# A nanobody against a staphylococcal L7Ae-family protein

The nanobody covers a mostly helical surface on a ribosomal L7Ae/L30e/S12e/Gadd45 family protein from Staphylococcus auricularis. Leucine, phenylalanine and alanine give the patch a hydrophobic middle, bordered by lysines, arginines and an aspartate. Every structure and effect described here is computed, and none rests on a binding measurement.

Target: MMDTKIQNFLGLAMRARKVKSGESVILTDIKKQRIKLVIVAEDAAENTQKLMRNKCASYRIPIRIYGTRDALGQALGKAEAVNIGLTDQGFATKLMSMIDEYRKE

Starting nanobody: EVQLVESGGGLVQAGGSLRLSCVASGIIDDSNLLAWYRQPPGNERDWVATIFRDMTFYADSVKGRFTVSRDNAKNTLYLQMNSLEPEDTATYYCWDADRDIWGQGTLVTVSS

Computed backbone of the complex, before any changes:
Amino acid sequence: MMDTKIQNFLGLAMRARKVKSGESVILTDIKKQRIKLVIVAEDAAENTQKLMRNKCASYRIPIRIYGTRDALGQALGKAEAVNIGLTDQGFATKLMSMIDEYRKE
Amino acid sequence: EVQLVESGGGLVQAGGSLRLSCVASGIIDDSNLLAWYRQPPGNERDWVATIFRDMTFYADSVKGRFTVSRDNAKNTLYLQMNSLEPEDTATYYCWDADRDIWGQGTLVTVSS
Repeated sequence: MMDTKIQNFLGLAMRARKVKSGESVILTDIKKQRIKLVIVAEDAAENTQKLMRNKCASYRIPIRIYGTRDALGQALGKAEAVNIGLTDQGFATKLMSMIDEYRKE
Repeated sequence: EVQLVESGGGLVQAGGSLRLSCVASGIIDDSNLLAWYRQPPGNERDWVATIFRDMTFYADSVKGRFTVSRDNAKNTLYLQMNSLEPEDTATYYCWDADRDIWGQGTLVTVSS
């Protein structure tokens, strides 16, 4: 399950218009250096995860595989979301920090 | 049209404290998503803190030292800055995310 603090922060980022969703939009904006972090759903198809990992690596954009499509969608006020991009460096850095803290072994 | 005006900046020695204010010319309350950003000299604006209702979030670099708060009766957003470090030197801006408006900034200089 997605951590509640992370879910709330992602929702606020969406309200602040610092979040984009959808594969096409994100791939386009990665090329333009408008995306500061990509999140891909844990239950996304392997090909989708690989595509996003490869594209992010090519453009030096951080990526995290975190949350189910339903949980990500819920945070954004949508039925589901598979690919999410943050467009603000501060929100992106904080979100990465929160995800990485949640996942500590 | 709502305008935001920051104040409270100044020169302070490391370890000191300052409280910044951001006064809005219109209503800001718990239904508004509000934030502080800062721009160090020669750098881009960095996010500092966000407040929405009872939820607050802080950049890791300021967590535990800075506190964001709001006084709805005065349409004012505050940033209490404690244990200031030279790296906190910046122009501080308030932002109303819902209206997408920024204040003009207040300069904070932290000397060693």

Residues are numbered sequentially along each chain, without an antibody numbering scheme. At the start, binder Leu33, Trp47, Phe52 and Phe57 cover the region around target Phe9 and Leu12, while binder Trp95 and Ala97 meet target Ala16. Binder Asp60 and Asp98 form salt bridges with target Lys94 and Arg15, respectively.

All changes are made in the binder. Each variant is compared with the parent, the best design up to that point.

## F57I and D100V

Combining F57I in CDR2 with D100V in CDR3 is predicted to weaken binding greatly. The variant cannot be placed reliably on the target, so only the old contacts can be read. Phe57 spans target Lys5, Asn8, Phe9 and Leu12, an area that a shorter, branched isoleucine may cover poorly. Asp100 only grazes target Arg17, but valine removes a negative charge beside it.

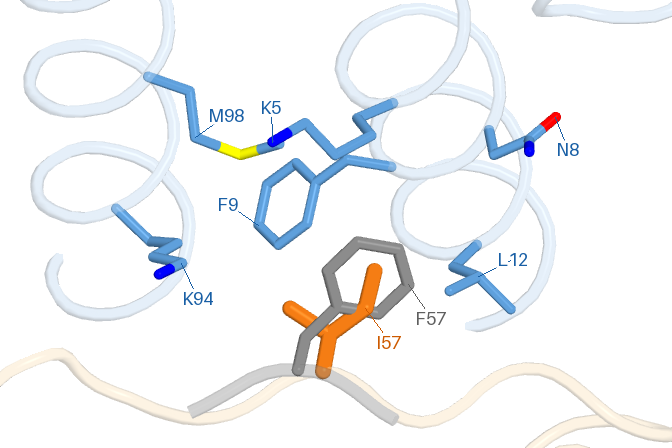
F57I near target Lys5, Asn8, Phe9 and Leu12, with the old side chain in gray, the new one in orange and target residues in blue. Each close-up shows one of several predicted models, with close polar atoms joined by dashes; the text follows the consensus of the predictions, so the two can differ.

## S31R and F57I

S31R in CDR1, together with F57I, gives a large predicted loss and an uncertain binding mode. The backbone of Ser31 hydrogen-bonds to target Arg15 in the parent, so arginine here could bring like charges together. Two losses now share Ile57, which casts suspicion on it without isolating it.

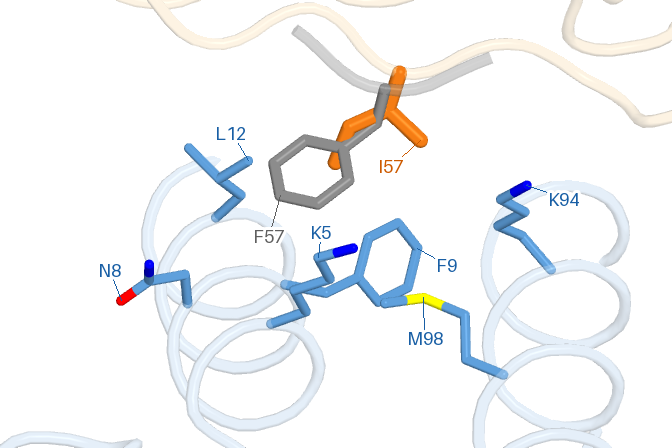
F57I among target Lys5, Asn8, Phe9, Leu12, Lys94 and Met98.

## F52K, M55R, F57Y and A97V

The set F52K, M55R, F57Y and A97V is computed to be highly unfavorable, and no dependable complex emerges. In the parent, Phe52 rests against target Leu12 and Arg15, Met55 against target Asn8, and Ala97 against target Ala16. Two new positive charges facing a basic surface are a plausible cause, leaving the merits of Tyr57 and Val97 unknown.

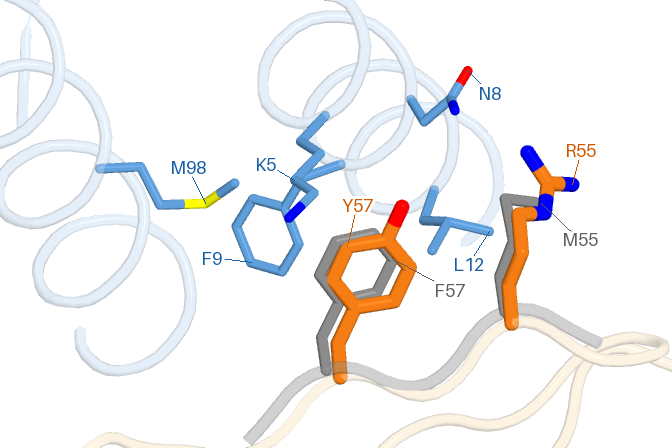
F57Y and M55R beside target Lys5, Asn8, Phe9, Leu12 and Met98.

## S31D, L34V, D54G and F57M

With S31D, L34V, D54G and F57M, predicted binding is sharply reduced. The binder's placement is unresolved. Leu34 and Asp54 make no lasting target contact in the parent, though changing them could reshape their loops. Aspartate at 31 should suit target Arg15 in charge, but flexible methionine may be a poor substitute for the flat ring at 57.

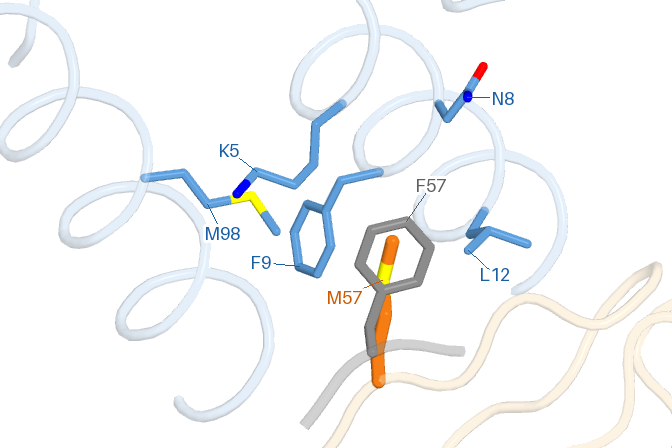
F57M with target Lys5, Asn8, Phe9, Leu12 and Met98.

## L33F, F52V, F57H and Y58S

The variant carrying L33F, F52V, F57H and Y58S is far inferior by the score, with no trustworthy arrangement on the target. It alters three side chains that surround target Leu12: position 33 grows, 52 shrinks and 57 becomes more polar, which probably spoils their joint fit. Tyr58 bonds to target Lys94 through its backbone, something serine could in principle still do.

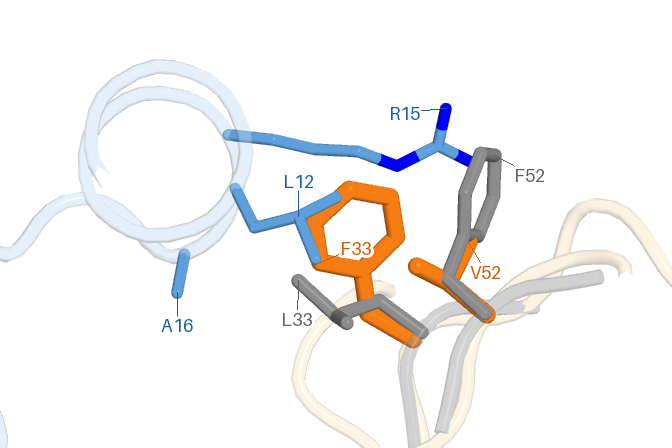
L33F and F52V, overlaid on the parent's pose, near target Leu12, Arg15 and Ala16.

## L33R, T50V, D98Q and D100K

A large predicted loss follows from L33R, T50V, D98Q and D100K. The new contacts are uncertain, but charge offers a likely explanation. Arginine replaces a leucine lying on target Leu12, Arg15 and Ala16, glutamine cannot keep the salt bridge to target Arg15, and lysine arrives near target Arg17. Thr50 only brushes target Leu12 and Phe91 in the parent.

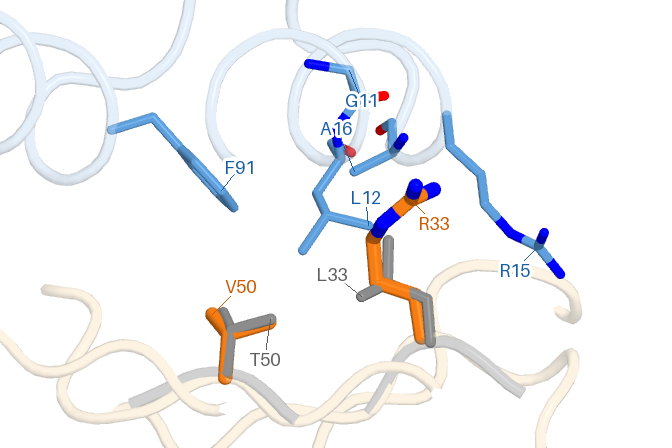
L33R and T50V, superimposed on the parent's pose, with target Leu12, Arg15, Ala16 and Phe91.

## F52L and F57Y

Pairing F52L with F57Y is predicted to strengthen binding, and this variant becomes the parent. Leu52 keeps the contacts with target Leu12 and Arg15, so a ring is not required there. Tyr57 still lies against target Lys5, Phe9 and Leu12, gives up Asn8 and reaches Met98. It also hydrogen-bonds to the target backbone at Lys5 and Phe9.

Tyrosine's hydroxyl adds a polar anchor to a ring that already fits, a reasonable source of the gain, although Leu52 may contribute. The earlier loss with Tyr57 therefore probably came from the changes accompanying it.

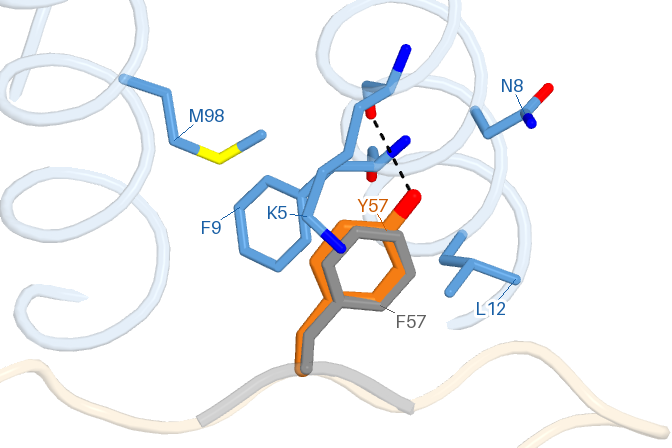
F57Y against target Lys5, Asn8, Phe9, Leu12 and Met98.

## S31N, L33Y, T50V and W95I

Predicted binding is much reduced by S31N, L33Y, T50V and W95I, and the model settles on no clear placement. Tyrosine may be too bulky for the space Leu33 fills beside target Leu12 and Arg15. Isoleucine at 95 offers less surface than the tryptophan that covers target Ala16 and Lys18. Contributions from the milder changes at 31 and 50 cannot be separated.

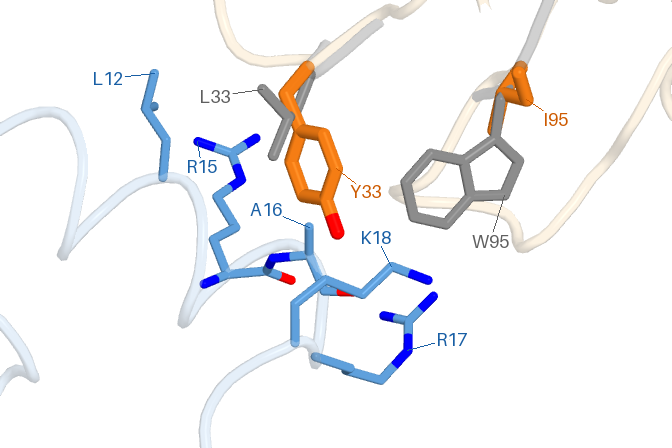
L33Y and W95I, laid onto the parent's pose, beside target Leu12, Arg15, Ala16 and Lys18.

## Y58F and D98T

Together, Y58F and D98T are computed to be unfavorable. Phe58 preserves the backbone hydrogen bond to target Lys94. Thr98, however, loses the salt bridge to target Arg15 and makes only a glancing contact with target Arg17. The missing charge pair is the more evident explanation, though the lost hydroxyl at 58 may also matter.

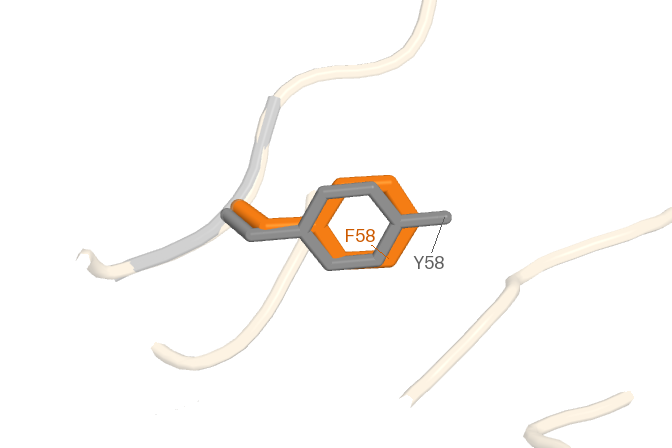
Y58F, with no target residue near enough to be drawn.

## L52F, M55W, T56D and D98E

L52F, M55W, T56D and D98E are predicted to weaken binding substantially, leaving the complex poorly defined. Phe52 was tolerated in the starting design, but adding tryptophan at 55 may crowd the surface at target Asn8 and Leu12. Glutamate at 98 keeps the charge for target Arg15 while altering its reach. Thr56 has no persistent target contact to lose.

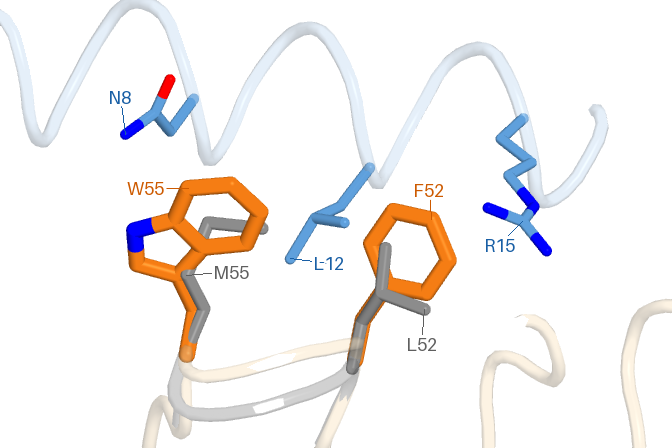
M55W and L52F, placed on the parent's pose, near target Asn8, Leu12 and Arg15.

## D29F, T56I, A97V and R99Y

The combination D29F, T56I, A97V and R99Y brings a predicted gain and is carried forward as the parent. Only position 97 consistently touches the target: valine, like alanine, lies against target Ala16 and hydrogen-bonds through its backbone to target Arg17.

Elsewhere, binder Thr50 gains contact with target Phe91, and binder Met55 with target Leu12. Binder Leu33 leaves target Ala16, while binder Tyr57 loses its packing against target Lys5 and its bond to the target Phe9 backbone. These mixed shifts do not clearly explain the gain. A fuller fit at 97 or altered loop shapes might contribute.

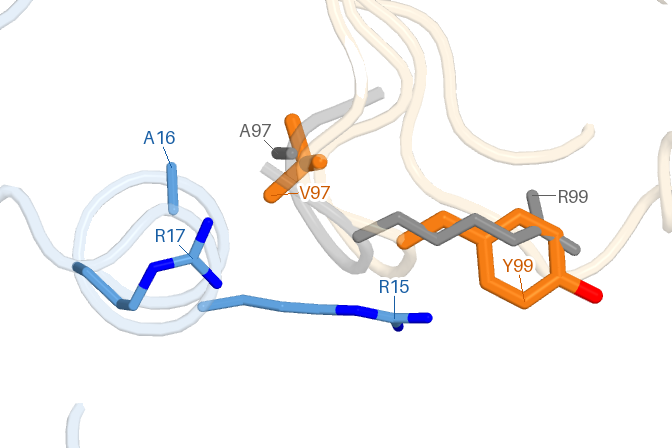
A97V and R99Y with target Arg15, Ala16 and Arg17.

## L52K, M55R, Y57R and D100S

With L52K, M55R, Y57R and D100S, the design is far inferior by the score and has no reliable orientation. Three side chains that cover target Leu12 all become positively charged, close to target Lys5 and Arg15. Serine also removes the salt bridge that Asp100 makes with target Arg17 in this parent. Both lost hydrophobic cover and repulsion are plausible.

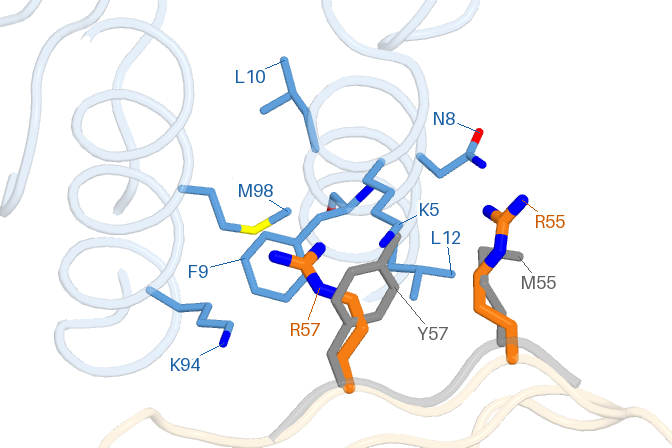
Y57R and M55R, overlaid on the parent's pose, near target Lys5, Asn8, Phe9, Leu12 and Met98.

## N32V, Y57F, Y58R and V97I

N32V, Y57F, Y58R and V97I produce a large predicted loss. Phe57 touches target Lys5, Phe9 and Leu12 but lacks tyrosine's hydrogen bond to the Lys5 backbone and its contact with target Met98. Positions 32, 58 and 97 keep their contacts, including the backbone bond from 58 to target Lys94.

Binder Ser31, Thr50 and Leu52 lose their links to target Arg15, Phe91 and Leu12, respectively. This broad loosening fits a useful role for the Tyr57 hydroxyl, although the new charge at 58 or extra bulk at 97 could share the blame.

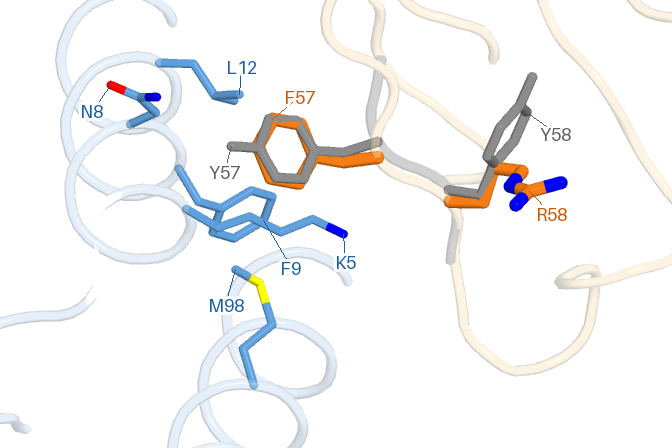
Y57F and Y58R with target Lys5, Asn8, Phe9, Leu12 and Met98.

## S31D, N32D, M55I and Y57V

The changes S31D, N32D, M55I and Y57V are computed to be strongly unfavorable, and the binding geometry is in doubt. Two aspartates near target Arg15 look complementary, but valine at 57 can supply neither tyrosine's hydrogen bond nor its reach to target Met98. Branched Ile55 may also fit target Asn8 and Leu12 less well than methionine.

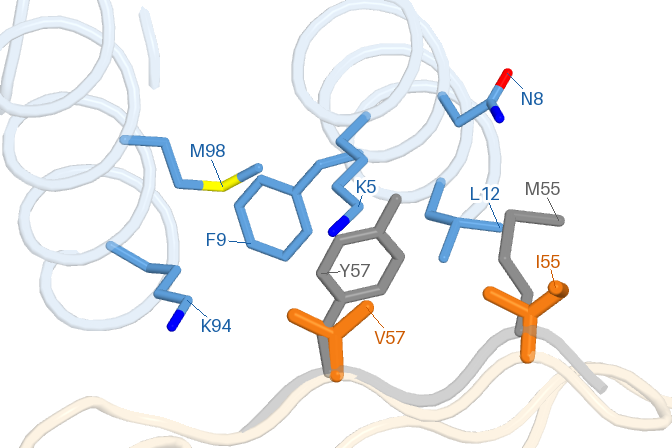
Y57V and M55I, superimposed on the parent's pose, beside target Lys5, Asn8, Phe9, Leu12 and Met98.

## L52E and Y58Q

Predicted binding is reduced with L52E and Y58Q. Glu52 forms a salt bridge with target Arg15, but both it and binder Met55 lose contact with target Leu12. Gln58 retains the backbone bond to target Lys94. The new charge pair may not repay the loss of hydrophobic cover, since a carboxylate is costly to shield from water.

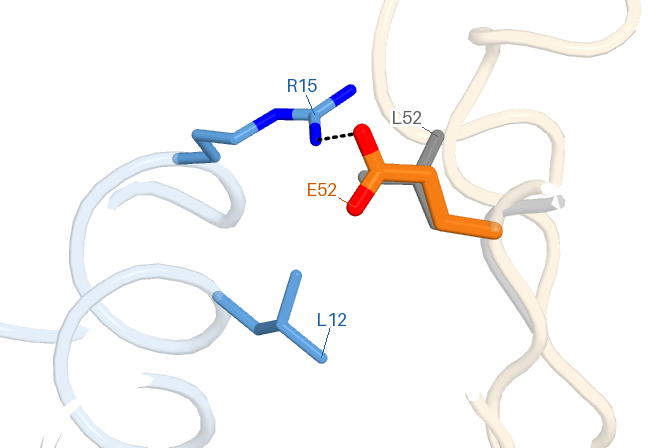
L52E next to target Leu12 and Arg15.

## Y58G and D100E

Y58G with D100E is predicted to weaken binding markedly. The contacts explain little: Gly58 still bonds to target Lys94, and Glu100 keeps the salt bridge to target Arg17 while lying more closely along it. Binder Met55 leaves target Leu12, but binder Leu33 regains target Ala16 and binder Lys63 moves away from the like charge of target Lys94. Glycine may make the end of CDR2 too flexible.

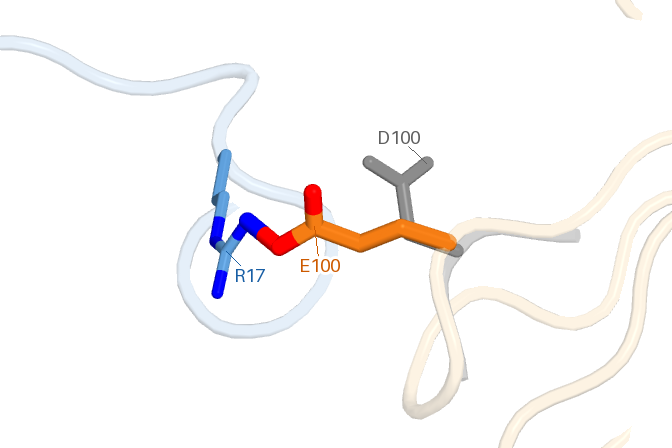
D100E beside target Arg17.

## F29I and M55L

After F29I and M55L, predicted binding is essentially unchanged, and the parent is retained. Position 29 stays clear of the target, while Leu55 reproduces methionine's contacts with target Asn8 and Leu12. Binder Tyr57 recovers its bond to the target Phe9 backbone and binder Asp100 settles against target Arg17, but binder Ser31 loses its bond to target Arg15. These shifts may roughly cancel.

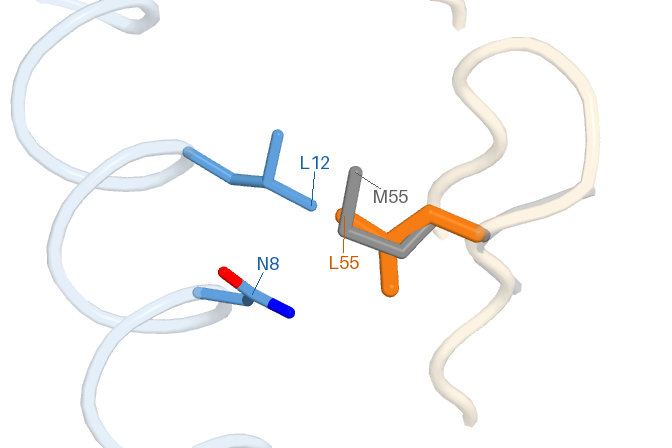
M55L against target Asn8 and Leu12.

## M55S and V97Y

The pair M55S and V97Y gives a large predicted loss, with no credible placement from which to read contacts. Serine is probably too short and polar to cover target Asn8 and Leu12. Tyrosine may overfill the space by target Ala16 and disturb the backbone bond from position 97 to target Arg17.

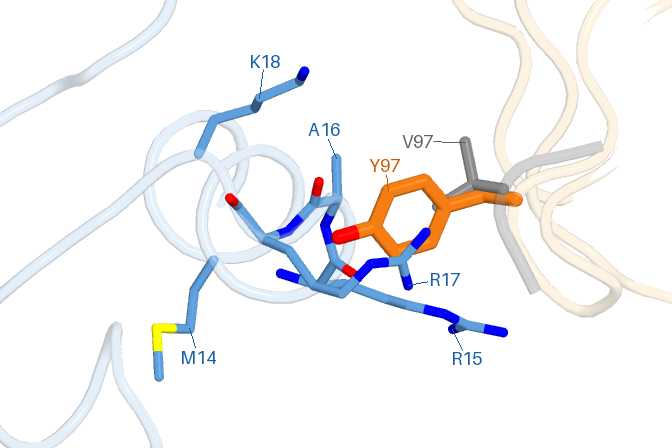
V97Y, laid onto the parent's pose, among target Met14, Arg15, Ala16, Arg17 and Lys18.

## The resulting design

The best design overall carries F52L and F57Y, followed by D29F, T56I, A97V and R99Y. It is far superior to the starting nanobody by the score, and its interface is modelled with confidence.

Final nanobody: EVQLVESGGGLVQAGGSLRLSCVASGIIFDSNLLAWYRQPPGNERDWVATILRDMIYYADSVKGRFTVSRDNAKNTLYLQMNSLEPEDTATYYCWDVDYDIWGQGTLVTVSS

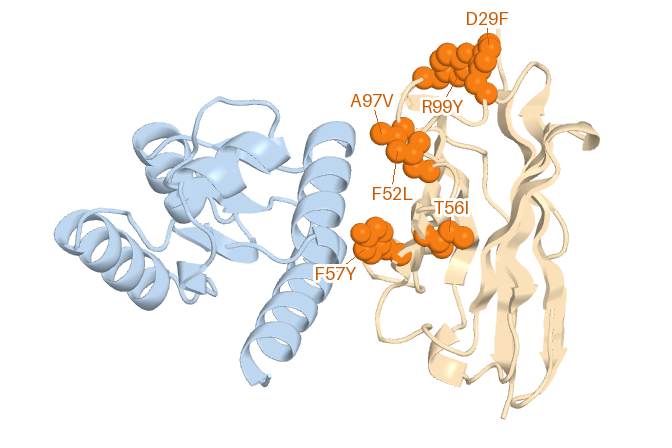
The final complex, with the target in pale blue, the binder in pale orange and side chains that differ from the start as orange spheres.

## What this target wants from a binder

The predictions favor close hydrophobic cover of target Leu12 and Phe9, with acidic partners for the basic rim. Because changes always come in groups, preferences at single positions remain inferences.

In the center, the favored binder has leucine at 33 and 52, methionine or leucine at 55, and tyrosine at 57, whose ring covers target Phe9 and Leu12 while its hydroxyl can reach the target backbone. A small hydrophobic residue at 97 and tryptophan at 95 suit target Ala16. Framework Trp47, against target Phe9, Gly90, Phe91 and Lys94, and Tyr37, bonded to target Asp88, extend the interface but are never varied.

At the rim, binder Asp60, Asp98 and Asp100 pair with target Lys94, Arg15 and Arg17, respectively. Binder Ser31 and Tyr58 add backbone hydrogen bonds, and every variant replacing Tyr58 is predicted to lose ground, even where its bond survives.

The predictions argue against added positive charge facing this surface, non-aromatic residues at 57, bulky rings at 33, 55 or 97, and removal of the aspartate at 98. They also discourage trading hydrophobic contact with target Leu12 for an extra salt bridge.